Engineer: Which surface does this 63-residue minibinder cover on its target, a bacterial antitoxin SocA-like Panacea domain-containing protein?

The target sequence is: MEDVVKIASYISQRYEHQYGTRIDEMKLHKLLYFTQRECLIQLGEPMFGAKFKAWKYGPVILEIRQHYKDNSLSFSLSRESLQKYQGVFDKVFEQYAPKQSWSLSTLSHGEYSWKKAREGYSPYDTCDVDIDLSDIRKDAERINIRRFLLAQYKDFQMSRA

The starting binder is: MSPKQRKDGRQFRATLRRGRAAGPEGEAAFRAELRAFLITFLGKNAEEDDMQELIDDLARVLQ

The two are predicted to dock like this:
């Protein structure tokens, strides 16, 4: 596992290198969520221990909000951590980093883990409920299942029958 | 890909093939066949809401 500040620093720096602009704070939090979920898919374990809050616009990590405001996301991952997690980061940057923030917000609102933490709250309520890791694992399993079935469907579409 | 994954893939594609061949009039039977596949494929991880969402999505895209 890694310090979430180092993970956020890597994502922010990679994003800026690839797109030529500072990542929007809302997008950073969403990429962090998708990174954690993807780590559960690929490695069966969380990448970081920090908890997400179920805020109305999507999952948020409070410590990262502070570092983003302070412009202090300047830490590095070790070579060992980069090697371990490279497949996770590559998938997130392939699939989610190109999407606009509004698109990522829509995806976040469809997550079981976020919806469960928001139960009993209106769409406009402040919600500081932690998203349970076990519920993020459920999101990961649902994505993994859908990816497998989608791959089989694509093979089916390419068949003459 | 594991032997189990290959078997599950073959069974899933066979289910899709039968559903396409049955057309719109066979949709209820197709949905039931998908459910049976998913129960076996998911095993102890099968949850009703997840399976129903998957079935709805797959029935829609097969149109």
């Amino acid at each position: 596992m890694e310090d979430v500040v180092k993970i956020a620093s890597y994502i922010s720096q990679r994003y800026e290198h690839q797109y030529g602009t500072r990542i929007d704070e809302m997008k950073l939090h969403k990429l962090l969520y998708f990174t954690q979920r993807e780590c559960l898919i690929q490695l069966g374990e969380p990448m970081f221990g920090a908890k997400f809050k179920a805020w109305k616009y999507g999952p948020v990590i409070l410590e990262i909000r502070q570092h983003y405001k302070d412009n202090s996301l300047s830490f590095s991952l070790s070579r060992e951590s980069l090697q371990k997690y490279q497949g996770v980061f590559d998938k997130v940057f392939e699939q989610y980093a190109p999407k606009q923030s509004w698109s990522l917000s829509t995806l976040s609102h469809g997550e079981y883990s976020w919806k469960k933490a928001r139960e009993g709250y209106s769409p406009y309520d402040t919600c500081d409920v932690d998203i349970d890791l076990s519920d993020i694992r459920k999101d990961a399993e649902r994505i993994n299942i859908r990816r497998f079935l989608l791959a089989q469907y694509k093979d089916f579409q390419m068949s003459r029958a | 890909m594991s032997p189990k994954q290959r078997k599950d893939g073959r069974q899933f594609r066979a289910t899709l093939r039968r559903g396409r061949a049955a057309g719109p009039e066979g949709e209820a039977a197709f949905r039931a066949e998908l459910r049976a596949f998913l129960i076996t494929f998911l095993g102890k991880n099968a949850e009703e809401d997840d399976m129903q969402e998957l079935i709805d999505d797959l029935a829609r895209v097969l149109q």

Analyst: It covers a helical stretch near the end of the target chain, running from the positively charged Arg142 and Arg146 through Ile145, Phe148, Leu149 and Gln152 to the aromatic Tyr153 and Phe156. All three binder helices contribute. Residues numbered above 100 are the target's, and the others we discuss are the binder's. Every structure and binding outcome here is computed rather than measured.

Engineer: With the start as our incumbent, the best design so far, what comes of Leu42Ile in helix 2 plus Leu58Met in helix 3?

Analyst: That variant scores far below the incumbent. Leu42 rests against Ile145, while Leu58 has no consistent partner on the target. The variant cannot be placed reliably, so contacts don't explain the loss, and neither mutation can be singled out.

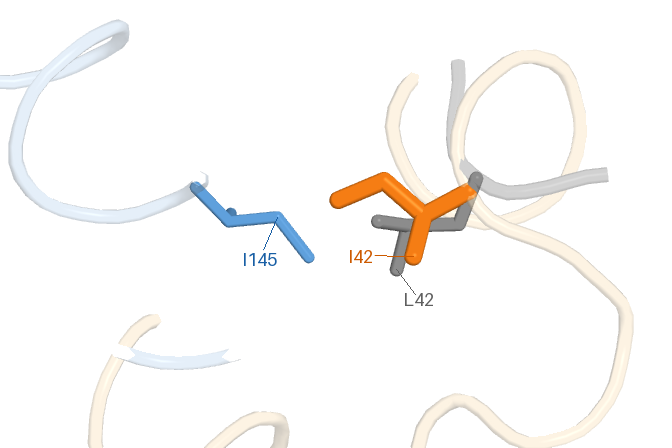
Leu42Ile is overlaid on the earlier pose, with the old side chain gray, the new one orange and target Ile145 blue. Each close-up shows one of several predicted models, with close polar atoms joined by dashes; the text goes by what most predictions agree on, which may be fewer bonds.

Engineer: How about Asp50Phe in helix 3?

Analyst: It brings a large predicted gain and becomes the incumbent. Asp50 forms a salt bridge with Arg142, whereas phenylalanine lies against Arg142, Ile145 and Arg146. Arginine has a hydrocarbon stem and a flat charged tip, both suited to an aromatic ring, which may explain the gain. Arg142 also finds new salt bridges with the binder's Glu47 and Asp49, and Arg17 now reaches Phe156.

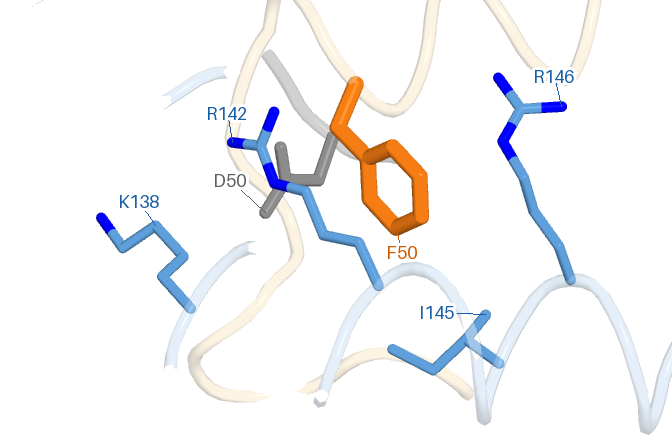
Asp50Phe is shown with target Lys138, Arg142, Ile145 and Arg146.

Engineer: What do Asp57Ala and Leu62Ala do, further along that helix?

Analyst: They are predicted to be tolerated, leaving the rank about the same, so the incumbent stays. Ala57 gives up a salt bridge to Arg146, and Ala62 only grazes Tyr153 where leucine meets Phe156. Neither original contact appears essential.

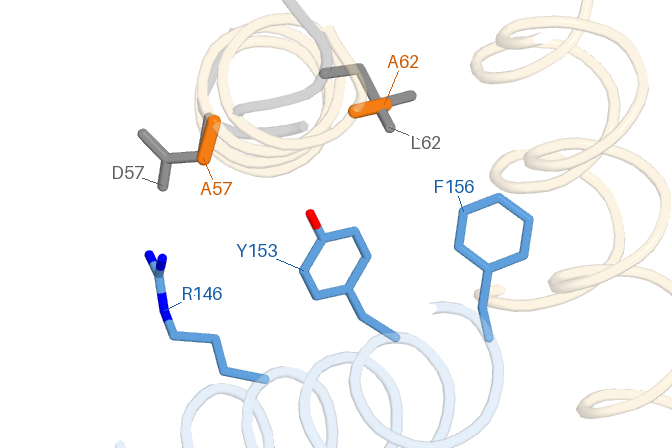
Asp57Ala and Leu62Ala appear with target Arg146, Tyr153 and Phe156.

Engineer: And Leu16Val in helix 1?

Analyst: It ranks about level and is not kept. Leucine touches both Tyr153 and Phe156, while the shorter valine just brushes Phe156. Elsewhere, Phe50 and Glu53 lose contact with Arg146, but Leu58 reaches Leu149, so small adjustments may offset each other.

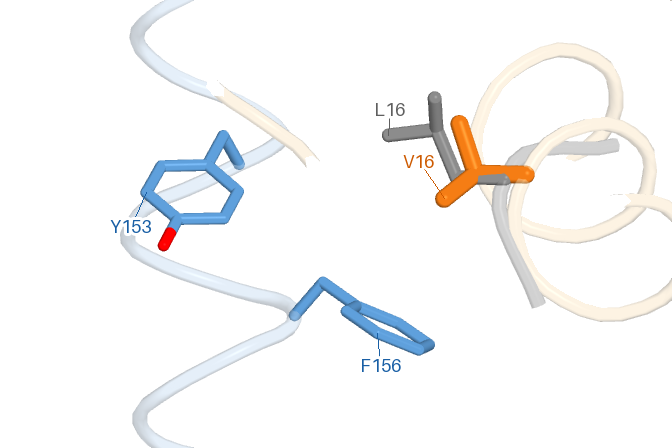
Leu16Val is shown beside target Tyr153 and Phe156.

Engineer: What happens with Arg20Tyr in helix 1 and Leu58Phe in helix 3?

Analyst: This variant is expected to be a stronger binder, and both mutations join Phe50 in the incumbent. Tyr20 keeps the contact with Phe156 and removes a positive charge from beside Arg160. Phe58 settles against Leu149, Leu150 and Tyr153, where leucine has no steady hold. Less repulsion and fuller hydrophobic packing are both plausible reasons, but the pair doesn't separate them.

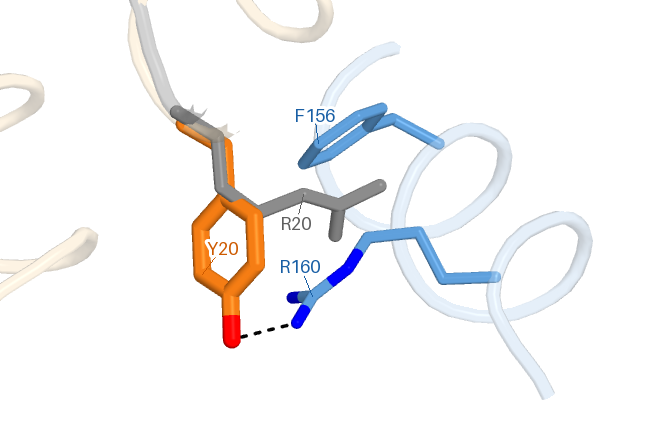
Arg20Tyr is shown with target Phe156 and Arg160.

Engineer: On that background, how does Leu16Met fare?

Analyst: The prediction is essentially unchanged, and Leu16 stays. Methionine covers Tyr153 and Phe156 as leucine does, and Phe12 picks up a contact with Tyr153. Taken with valine, this suggests that position 16 accepts several hydrophobic shapes.

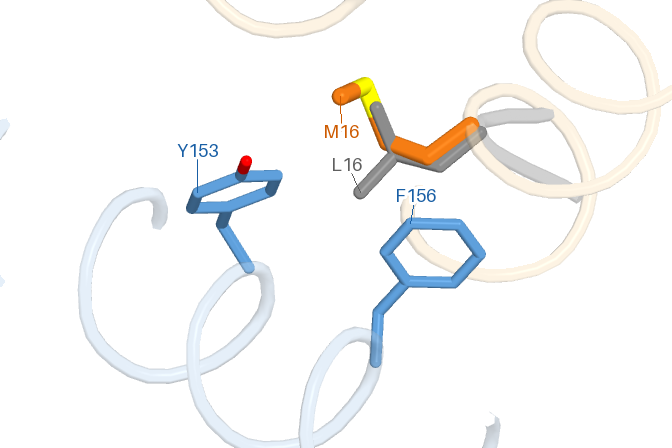
Leu16Met appears next to target Tyr153 and Phe156.

Engineer: What about Phe58Asp?

Analyst: It is predicted to be severely damaging. The ring that lies against Leu149, Leu150 and Tyr153 is gone, and no dependable pose emerges. A short, charged carboxylate probably suits this patch poorly, since burying it means shedding water with no opposite charge in return. Phe58 stays.

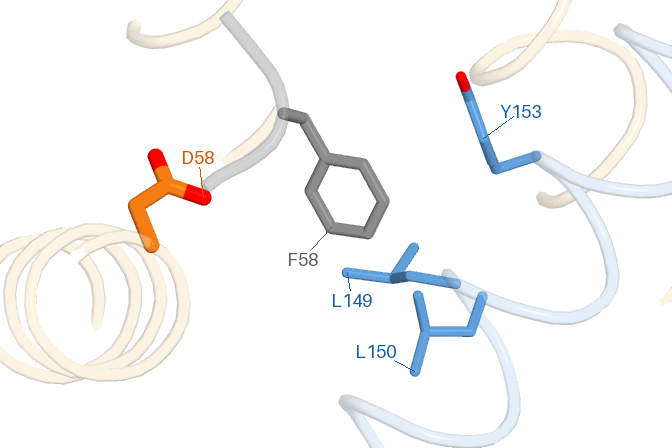
Phe58Asp is overlaid on the earlier pose beside target Leu149, Leu150 and Tyr153.

Engineer: Back in helix 1, where does Arg13Thr rank?

Analyst: About even with the incumbent, which stands. Arg13 hydrogen-bonds to Gln152 and leans on both Gln152 and Phe156. Threonine retains only the Phe156 contact, while the backbone of Val61 gains a hydrogen bond to Tyr153. The arginine's hydrogen bond seems replaceable.

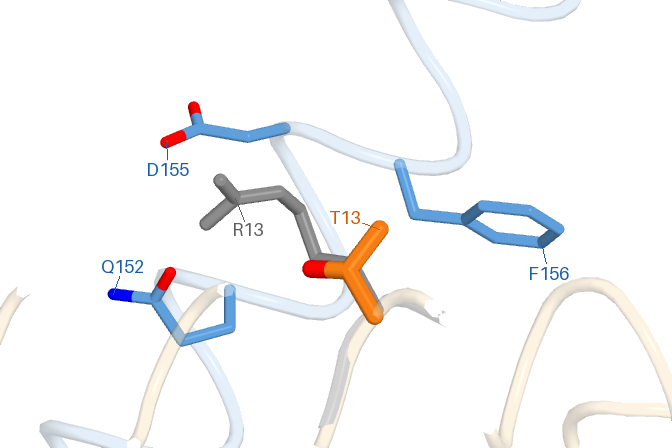
Arg13Thr is shown with target Gln152, Asp155 and Phe156.

Engineer: How does Phe50Trp compare?

Analyst: It ranks lower, so Phe50 remains. Tryptophan still meets Arg142 and Ile145 but misses Arg146. The salt bridge from Asp49 to Arg142 also goes, as do the contacts of Gln5 with Phe148 and Arg13 with Phe156. The bulkier ring may keep the binder from seating as closely.

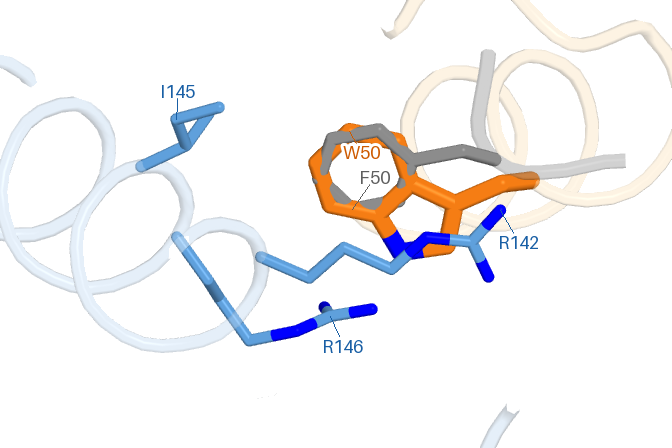
Phe50Trp appears among target Arg142, Ile145 and Arg146.

Engineer: Suppose Phe12Asp in helix 1 is combined with Phe41Met in helix 2?

Analyst: The result is a large predicted loss, and neither is kept. Phe12 sits against Leu149 and Gln152, but aspartate finds no lasting partner. Met41 keeps Phe148 and Leu149 and trades Ile145 for Gln152. The binder shifts, with Gln5 and Asp8 leaving Phe148 and Glu33 reaching Tyr153, Gln157 and Arg160. Losing the ring at position 12 is a plausible cause, though it isn't isolated.

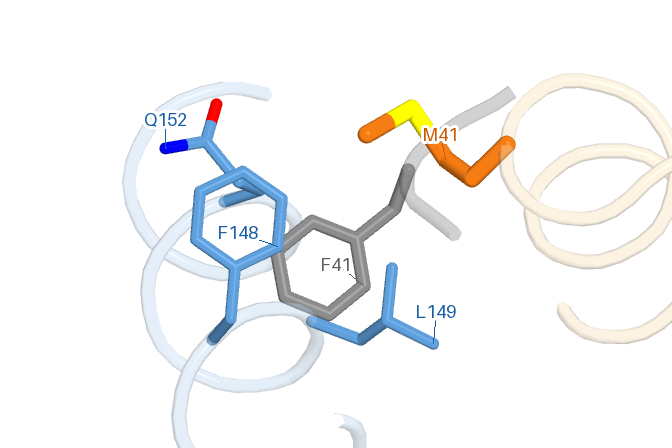
Phe41Met is shown with target Phe148, Leu149 and Gln152, the old binder overlaid on the new pose.

Engineer: What does Arg13Ile do?

Analyst: It scores far below the incumbent. Isoleucine contacts Gln152 and Tyr153, without arginine's hydrogen bond or its hold on Phe156. The pose moves: Gln5 and Asp8 yield Phe148 to Arg6, and Phe12 comes off Leu149. Since threonine loses the same hydrogen bond harmlessly, the displacement looks like the better explanation.

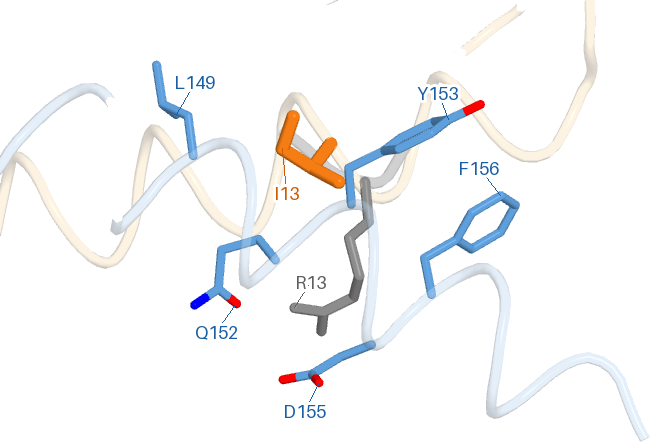
Arg13Ile is shown with target Leu149, Gln152, Tyr153 and Phe156.

Engineer: And Gln5Met in helix 1 together with Phe41Lys?

Analyst: The pair is predicted to be tolerated, with no gain to carry forward. Met5 touches Phe148 as glutamine does. Lys41 abandons the ring's contacts with Ile145, Phe148 and Leu149, which looks costly. New contacts may compensate, including a salt bridge from Lys44 to Glu141 and Leu62 against Phe156, but the contacts alone don't settle why the rank holds.

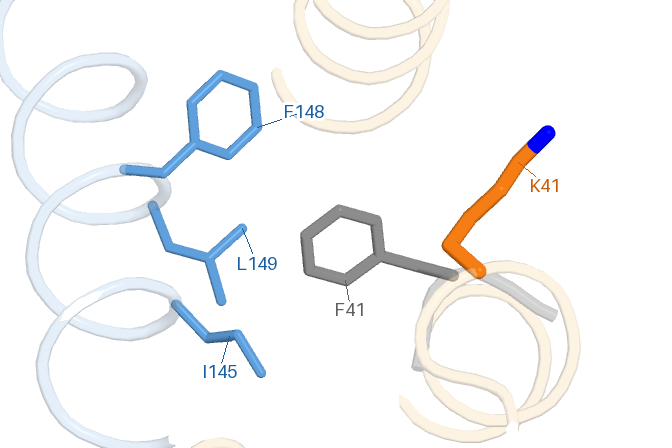
Phe41Lys appears with target Ile145, Phe148 and Leu149.

Engineer: How is Asp57Gln expected to behave?

Analyst: Much like the incumbent, which stays. The salt bridge to Arg146 dwindles to a glancing touch. That agrees with the variant carrying Ala57, and perhaps reflects how little an exposed salt bridge adds when water competes for both partners.

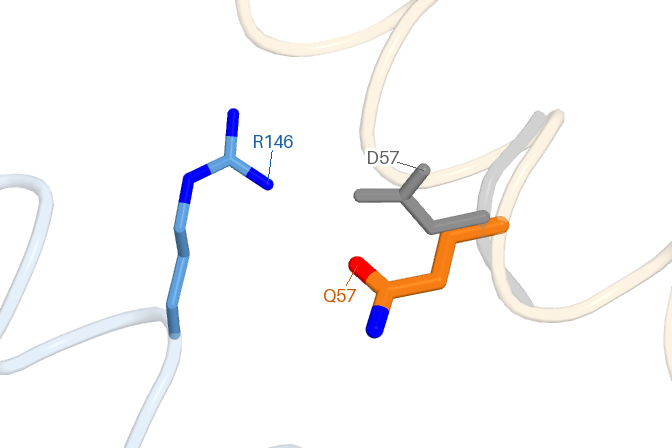
Asp57Gln is shown beside target Arg146.

Engineer: What about Arg13Val?

Analyst: There is no clear predicted gain or loss, so Arg13 remains. Valine lacks the hydrogen bond but still lies against Gln152 and Phe156. It branches near the backbone just as isoleucine does, so branching alone is unlikely to explain isoleucine's result.

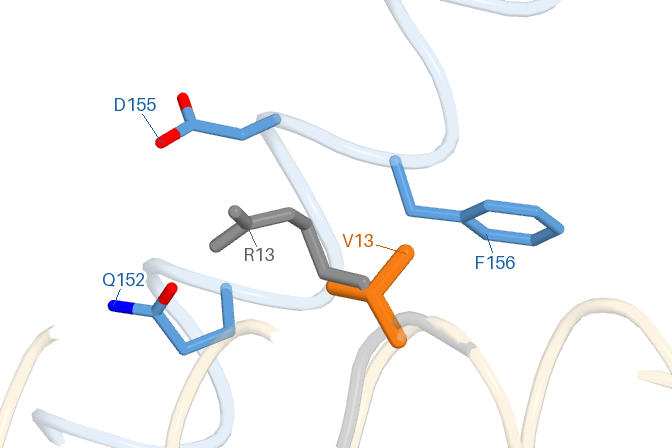
Arg13Val appears with target Gln152, Asp155 and Phe156.

Engineer: And Arg13Leu?

Analyst: That is expected to be a much weaker binder and is set aside. Leucine meets Leu149 and Gln152 and lets go of Phe156. Again the binder shifts, pulling Gln5 and Asp8 from Phe148 and Phe12 from Leu149. A hydrophobic side chain larger than valine may seek burial here at the expense of the rest of helix 1.

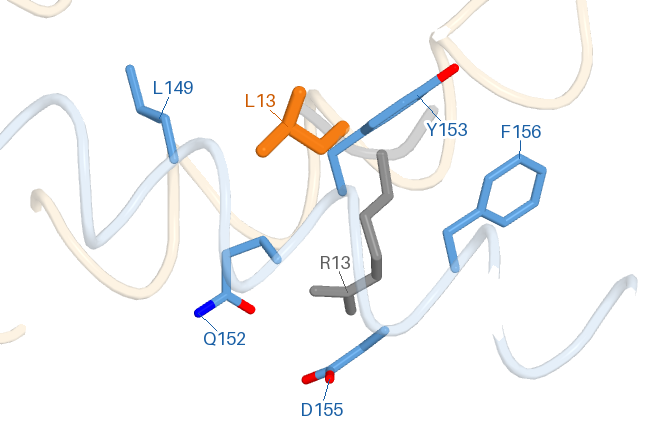
Arg13Leu is shown with target Leu149, Gln152, Tyr153 and Phe156.

Engineer: What follows from Leu42Lys in helix 2 with Glu53Gly in helix 3?

Analyst: The variant ranks far lower, and the incumbent holds. Leu42's contact with Ile145 and Glu53's salt bridge to Arg146 both vanish, neither replacement engages the target steadily, and the binder adopts a different pose. Lysine puts charge at a hydrophobic position and glycine tends to loosen helices, so either or both could be responsible.

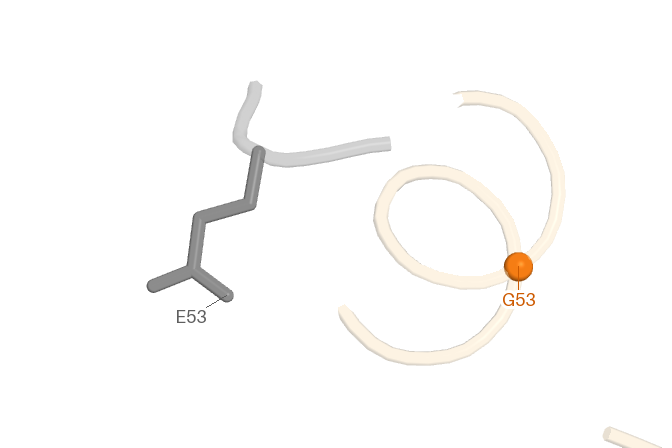
Glu53Gly is shown with the old binder overlaid on the new pose and no target residue near enough to draw.

Engineer: How does Phe12Asp do alongside Phe50Tyr?

Analyst: Together they are predicted to be highly damaging, and both are dropped. Asp12 loses Leu149 and Gln152, while Tyr50 keeps Arg142 but not Ile145 or Arg146. The binder shifts, bringing Glu33 to the same partners as in the other Asp12 variant. That resemblance points toward Phe12Asp, though it leaves tyrosine's own effect unknown.

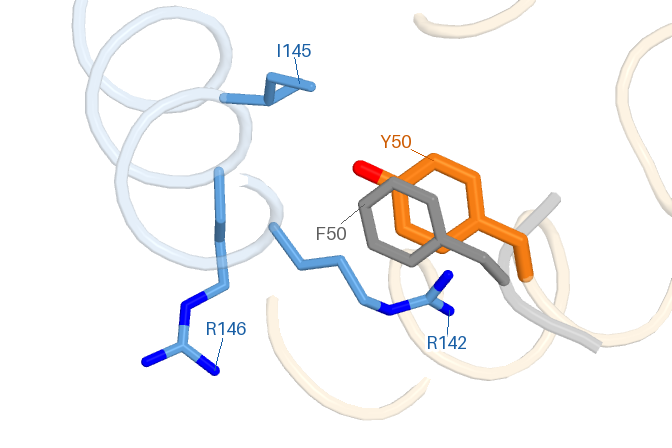
Phe50Tyr appears with target Arg142, Ile145 and Arg146.

Engineer: Where does Arg13Ser land?

Analyst: Roughly level with the incumbent, without replacing it. Serine only skims Gln152 and Phe156, while the Val61 backbone bonds to Tyr153 and Leu62 reaches Phe156. Close contact from position 13 appears to be optional.

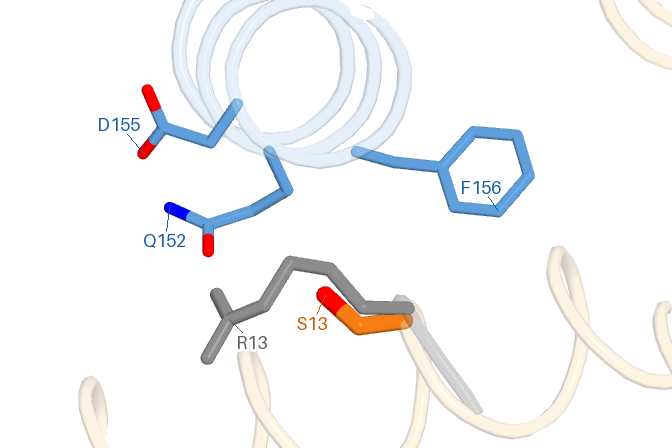
Arg13Ser is shown with target Gln152, Asp155 and Phe156.

Engineer: What about Gly9Leu in helix 1 with Asn45Asp in the loop after helix 2?

Analyst: That is a predicted loss, so neither is adopted. Leu9 presses on Phe148 and Gln152, which glycine hardly reaches, but Gln5 and Asp8 lose Phe148 and Arg13 loses its hydrogen bond. Asn45 hydrogen-bonds to Glu141 and touches Ile145, whereas aspartate sets a negative charge beside that glutamate. Crowding, repulsion or both could account for the drop.

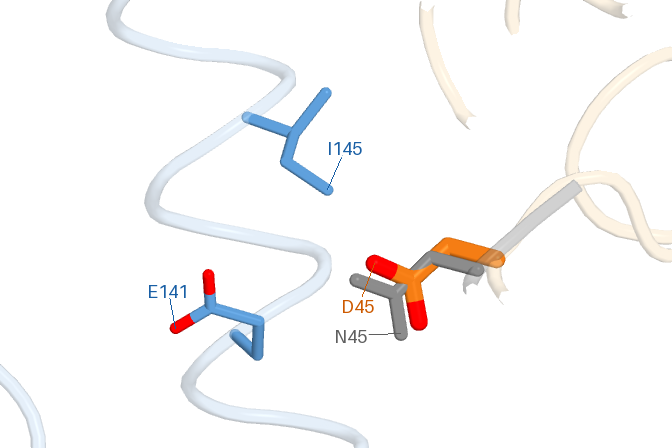
Asn45Asp appears with target Glu141 and Ile145.

Engineer: Which design ranks highest overall?

Analyst: The one carrying Arg20Tyr, Asp50Phe and Leu58Phe. It scores far above the start, and its interface is predicted with confidence.

Its sequence is: MSPKQRKDGRQFRATLRRGYAAGPEGEAAFRAELRAFLITFLGKNAEEDFMQELIDDFARVLQ

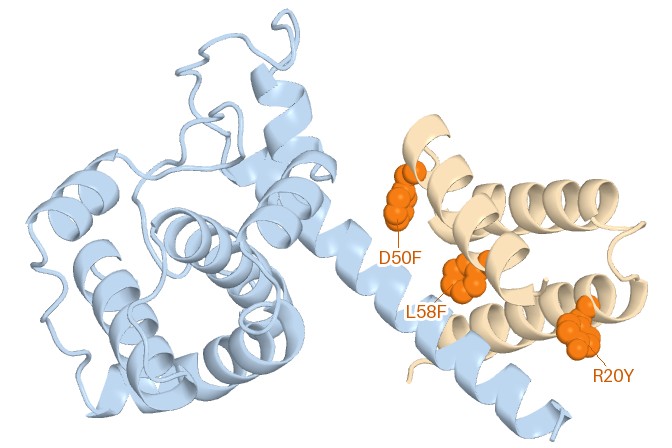
The whole complex shows the target in pale blue and the binder in pale orange, with Arg20Tyr, Asp50Phe and Leu58Phe as orange spheres.

Engineer: So what does this target want from a binder?

Analyst: The predictions favor aromatic side chains along its helical surface. The clearest case is phenylalanine at binder position 50, against Arg142, Ile145 and Arg146, where it outranks both aspartate and tryptophan. Phe58 against Leu149, Leu150 and Tyr153 is predicted to be advantageous together with Tyr20 against Phe156. Phe12, Leu42, Asn45 and Glu53 look worth keeping, although that evidence comes only from paired mutations.

There is more freedom elsewhere. Position 16 takes leucine, valine or methionine, position 57 needs no charge, and Phe41 and Leu62 can each be replaced in at least one combination. Position 13 accepts arginine or the small serine, threonine and valine.

The predictions argue against leucine or isoleucine at 13, aspartate at 58 and probably aspartate at 12. More tentatively, they discourage bulk at 9 combined with a negative charge beside Glu141. They favor covering the target's hydrophobic patches while leaving helix 1 seated along Phe148, Leu149 and Gln152.